Student: The target is a phage repressor from Gammaproteobacteria, with this sequence: MYRVEVLDVSASAGTGHIQGSDVIDVIHAIEYNSDQALTLFGGRTSSGVKVINVRGDSMASTIEAGDLIFVDVNVNEFDGDGIYVFGFDGKVYVKRLQMIPDQLLVISDNPKYREWNITKENEHRFYVYGKVLISQSQSFKRHG

The starting design is a 63-residue minibinder: SSGGKMRVILKMSPEKYELFKPYLKKYKPERDKDGNIVITFEATLRELSKLARPIEEEEKLKV

Where do they meet?

Tutor: The binder's first strand pairs with the target's backbone from V26 to E31. Its first helix rests against the target stretch from G20 to V26, and its second reaches target Q136, Q138, F140 and R142. All structures and outcomes here are a model's predictions, not measurements.

Student: The first design combines L10R and F20A. On the binder's strand, L10 lies against target V23, V26 and I27, while F20, in the first helix, covers target G20 through V23 and V26. What happens?

Tutor: It ranks far worse, and the binder cannot be placed reliably. Adding a charge and removing an aromatic ring probably disrupts a hydrophobic patch, though the two effects cannot be separated.

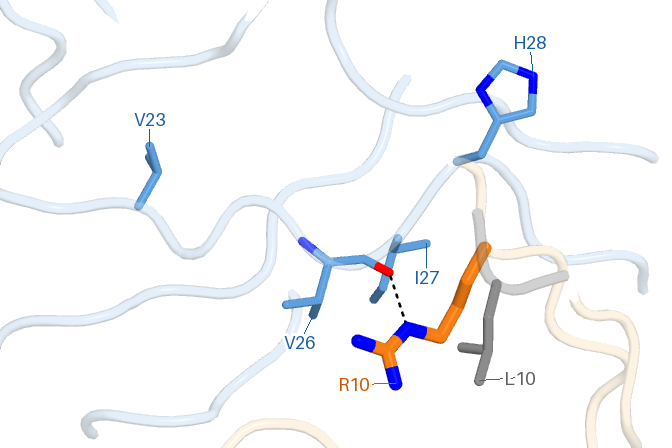
L10R beside target V23, V26, I27 and H28, with the old side chain gray, the new one orange and target residues blue. Here and below, any dashes link polar atoms that lie close in one sampled model; a bond that most other predictions lack is treated as absent in the text.

Student: What about R7V? On the binder's strand, R7 pairs backbones with target E31, leans on it and forms a salt bridge with it.

Tutor: The predicted effect is strongly negative, leaving no trustworthy pose. Valine suits strands and retains the backbone groups, so the likely loss is arginine's reach and positive charge.

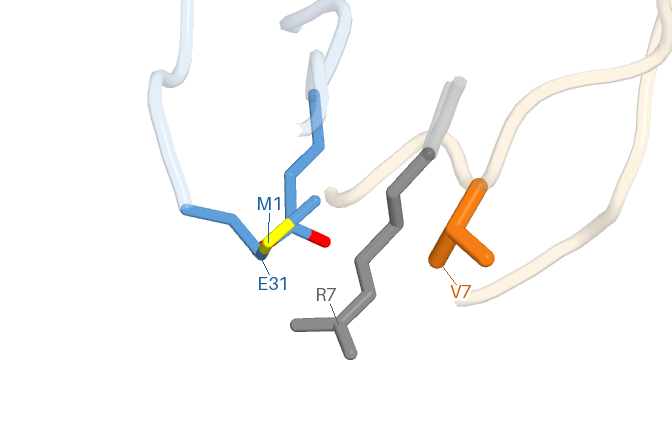
R7V with target M1 and E31.

Student: In the second helix, binder K60 sits near target R142, another positive charge. How does K60N do?

Tutor: It ranks about the same, so the start remains the working design. The binder shifts, and N60 finds no consistent partner. Removing that possible repulsion seems insufficient alone.

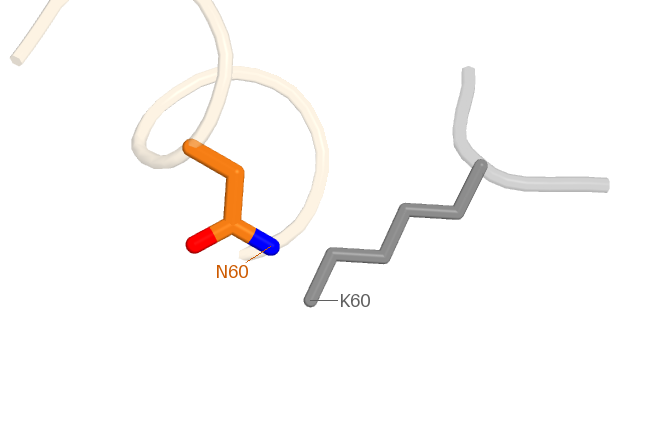
K60N, with the old binder overlaid on the new pose and no target residue near enough to draw.

Student: Suppose R7Y replaces the arginine facing target E31, alongside K11T. Binder K11, also on the strand, bonds to the backbone of target V26 and rests on target H28.

Tutor: That design is far inferior by the score, with no dependable placement. Losing the salt bridge again is a plausible cause, although threonine may contribute.

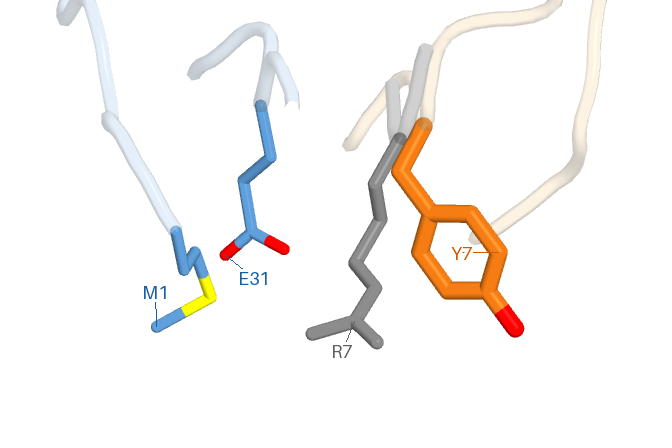
R7Y with target M1 and E31.

Student: And A52M with K60N? In the second helix, A52 only grazes target D22, while K60 neighbors target R142.

Tutor: The pair outperforms the start in silico and becomes the working design. In a shifted pose, M52 nestles against target V26 and I27, and N60 hydrogen-bonds to target R55. Binder K16 gains a salt bridge to target D25 and binder E56 meets target I24, while binder L10 and F20 shed some contacts. Since K60N alone is neutral, methionine's long, nonpolar side chain probably drives the gain, perhaps helped by N60.

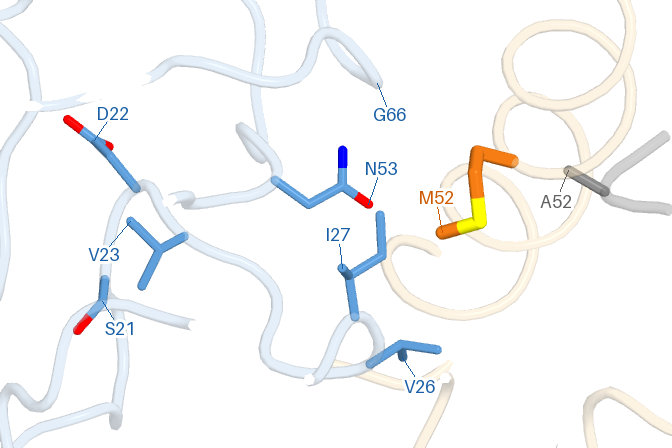
A52M among target D22, V23, V26, I27, N53 and G66.

Student: On that helix, binder L48 now touches target L68, and binder S49 brushes target S137. What do L48M and S49A do?

Tutor: They rank worse and are dropped. A49 contacts target Q138, but M48 only skims target I27, I30, L68 and Q138. The new links to target D25 and I24 disappear. Leucine's branched shape may seat the helix better, though losing serine could also matter.

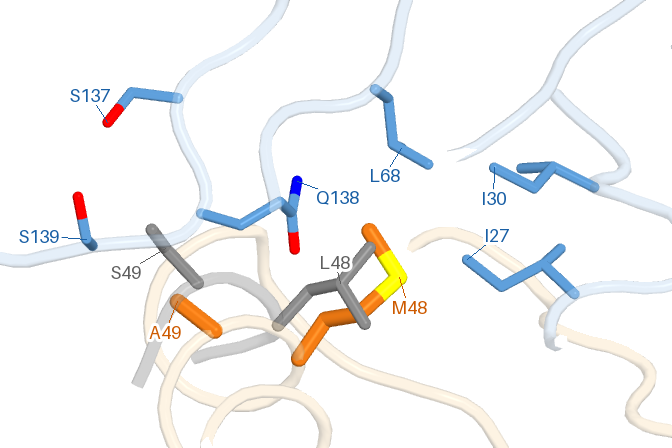
L48M and S49A with target I27, I30, L68, S137 and Q138.

Student: Binder L45, early in the second helix, leans on target Q136. What comes of L45P?

Tutor: The predicted effect is positive, and the change joins the working design. P45 touches target Q136 and F140, while binder M6, S49 and E56 gain packing against target Q136, S137 and A65, respectively. Proline is often tolerated near a helix's start, and replacing leucine with a more compact residue may let the helix settle closer.

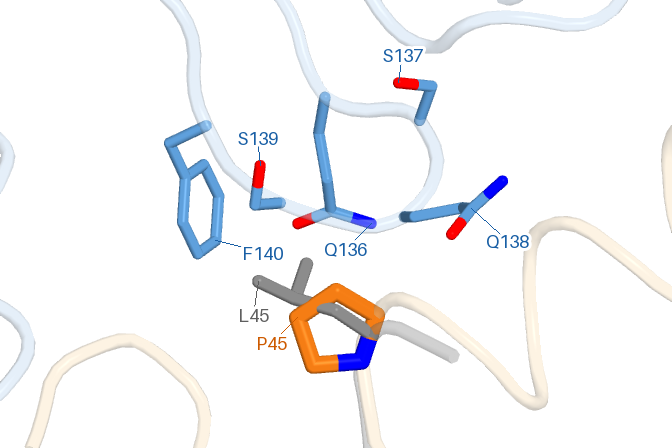
L45P beside the target stretch from Q136 to F140.

Student: Back on the strand, what about K11F, where lysine pairs with target V26 and lies against target H28?

Tutor: The ranking hardly moves, and lysine stays. F11 makes the same backbone bond and the same packing, suggesting that a positive charge is unnecessary here.

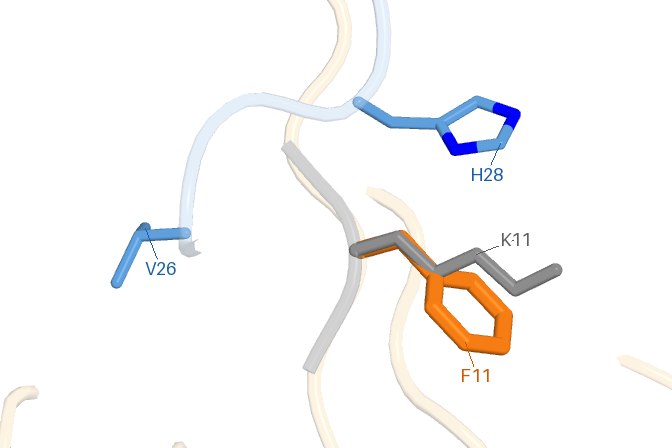
K11F with target V26 and H28.

Student: Consider L10K with E56S. L10 contacts target V26 and I27. E56, in the second helix, touches target I24, R55, A65 and G66 and hydrogen-bonds to the backbone of target G56.

Tutor: This underperforms severely in silico, and no reliable pose emerges. Burying lysine against nonpolar residues is a likely cost, echoing L10R, but the changes come together, and the short serine may also sacrifice packing.

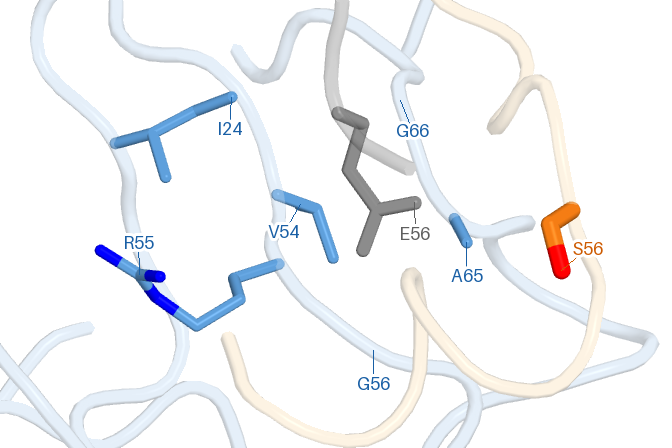
E56S, overlaid on the earlier design's pose, with target I24, R55, G56, A65 and G66.

Student: On the binder's strand, I9 makes backbone bonds to target H28 and A29, and touches both as well as target E31. How does I9F fare?

Tutor: It is about level by the score and is not kept. F9 preserves the backbone bonds and the packing with target A29 and E31, but no longer rests on target H28, and binder R7 loses its packing against target E31. Backbone pairing may matter more here than exact side-chain shape.

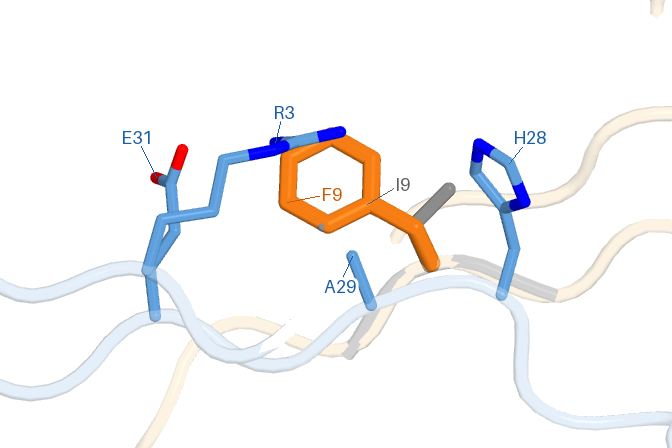
I9F with target R3, H28, A29 and E31.

Student: What about G4P with E59R? Binder G4, in a loop, makes a backbone hydrogen bond to target Q36. In the second helix, E59 touches target I24 and forms a salt bridge with target R55.

Tutor: The result is inferior by the score, so neither is carried forward. P4 rests against target Q36 without the hydrogen bond, and R59 puts a positive charge beside target R55. Packing with target S137, A65 and G66 is also lost. Charge repulsion is a reasonable explanation, but proline may share the blame.

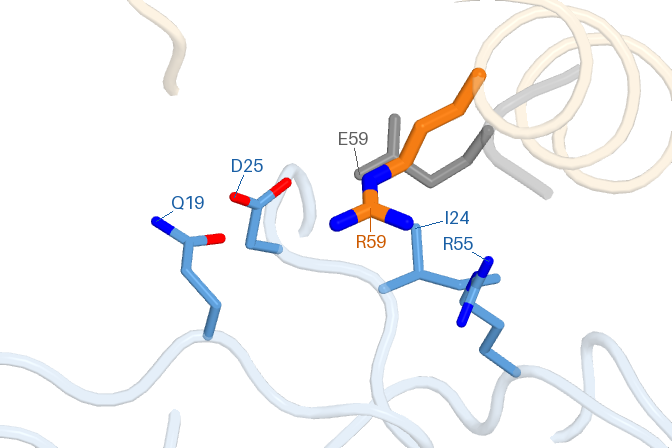
E59R with target Q19, I24, D25 and R55.

Student: How do R7D and K11R do together? Binder R7 still holds its salt bridge to target E31, and binder K11 still meets target V26 and H28.

Tutor: The design ranks far worse and is set aside, with no credible position on the target. Aspartate would face target E31 with a matching negative charge, turning attraction into repulsion. That seems the likelier cause, since K11R is conservative and position 11 accepts phenylalanine, but this pair cannot prove it.

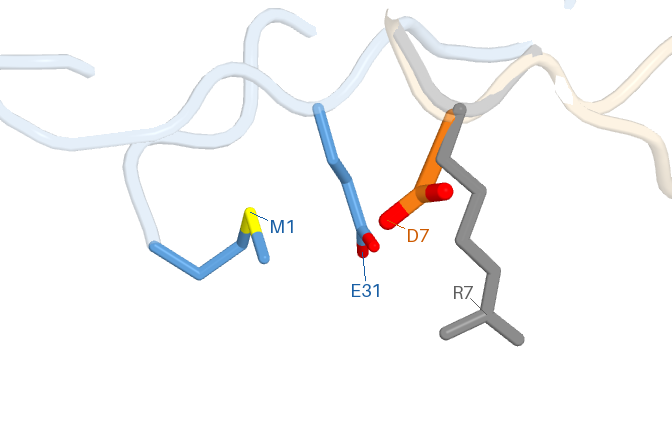
R7D, overlaid on the earlier design's pose, with target M1 and E31.

Student: And P45N with I55L, both in the second helix? P45 meets target Q136 and F140, while I55 just reaches target V26.

Tutor: The predicted effect is neutral, and the working design stands. N45 touches and hydrogen-bonds to target Q136, and L55 still makes only glancing contact with target V26. The new bond may offset the loss of binder G4's bond to target Q36 and binder M6's packing against target Q136. Proline's ring is apparently dispensable.

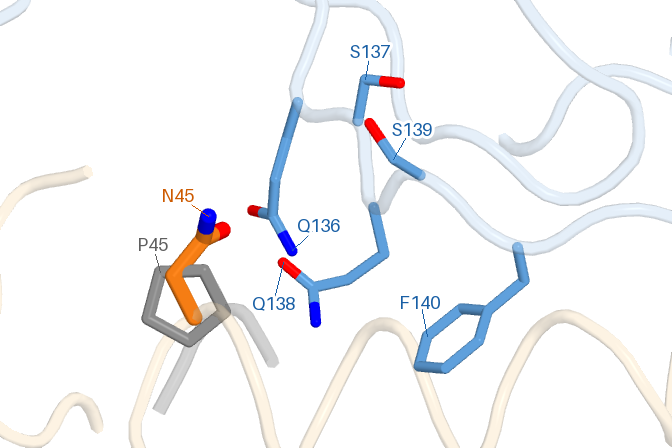
P45N beside the target stretch from Q136 to F140.

Student: What of R46K with E59Y, on the same helix? R46 lightly brushes target S137 and Q138, while E59 lies against target I24 and pairs its charge with target R55.

Tutor: This is superior by the score and becomes the working design. K46 only grazes target Q138, whereas Y59 spreads over target I24, V26 and R55 and hydrogen-bonds to target D25. A broad ring with a polar tip may more than repay the lost salt bridge, although neither change is tested alone.

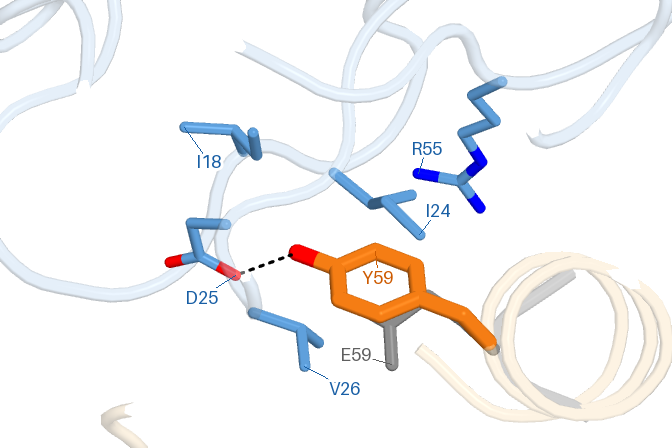
E59Y with target I18, I24, D25, V26 and R55.

Student: Binder E56 still touches target I24, R55, A65 and G66 and bonds to the backbone of target G56. What does E56T do?

Tutor: It ranks about the same, so glutamate stays. T56 keeps the packing with target R55, A65 and G66 but gives up target I24 and G56. Binder N60 gains a hydrogen bond to the backbone of target R55, while binder Y59 loses its bond to target D25. A negative charge seems optional at position 56.

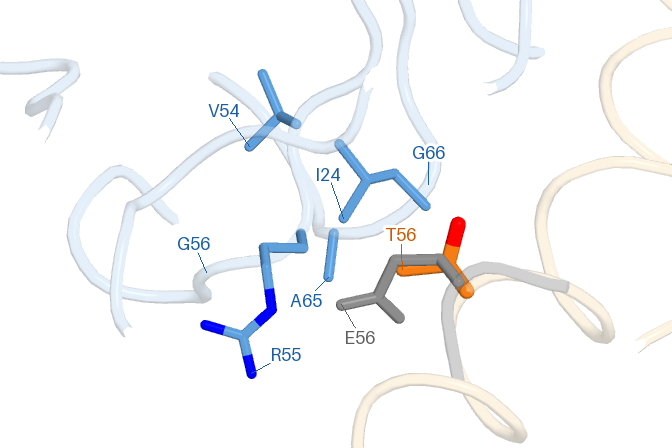
E56T with target I24, R55, G56, A65 and G66.

Student: And if that same change comes with R53K? Binder R53, a turn earlier on the helix, forms a salt bridge with target D67.

Tutor: The pair roughly matches the working design in silico and is not adopted. K53 keeps the salt bridge and adds a hydrogen bond to the backbone of target A65, while binder T56, Y59 and N60 behave as with E56T alone. Either positive side chain appears to serve.

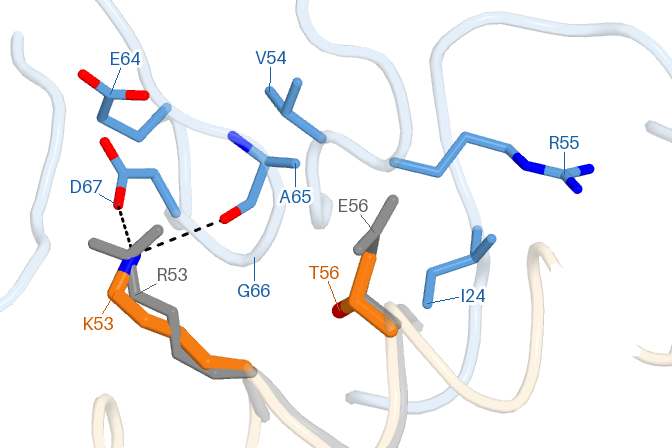
E56T and R53K with target I24, R55, A65, G66 and D67.

Student: Which design is best overall?

Tutor: The one carrying L45P, R46K, A52M, E59Y and K60N. It ranks far better than the start and has a confidently predicted interface. Its sequence is: SSGGKMRVILKMSPEKYELFKPYLKKYKPERDKDGNIVITFEATPKELSKLMRPIEEEYNLKV

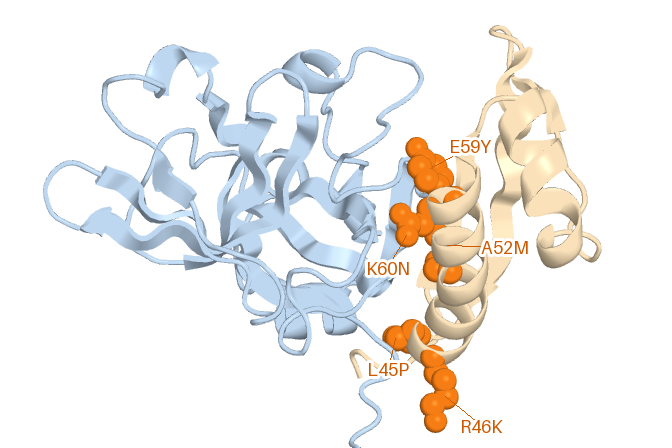
The whole final complex, with the target pale blue, the binder pale orange and the side chains that differ from the start as orange spheres.

Student: So what does this target want from a binder?

Tutor: The predictions favor a strand paired with target V26 through E31, with binder R7 facing target E31 and nonpolar binder L10 against target V26 and I27. Binder positions 9 and 11 each tolerate an aromatic ring while keeping their backbone bonds.

Along the binder's second helix, they favor a compact residue at 45 beside target Q136, probably leucine at 48 against target L68, and a long nonpolar side chain at 52 reaching target V26 and I27. They accept arginine or lysine at 53 for target D67, and glutamate or threonine at 56. Tyrosine at 59 and asparagine at 60 both meet target R55 in the best design, though each arrives with another change.

The predictions argue against replacing binder R7 and, less certainly because those changes come in pairs, against a positive charge at binder position 10 or 59 and against removing the ring of binder F20.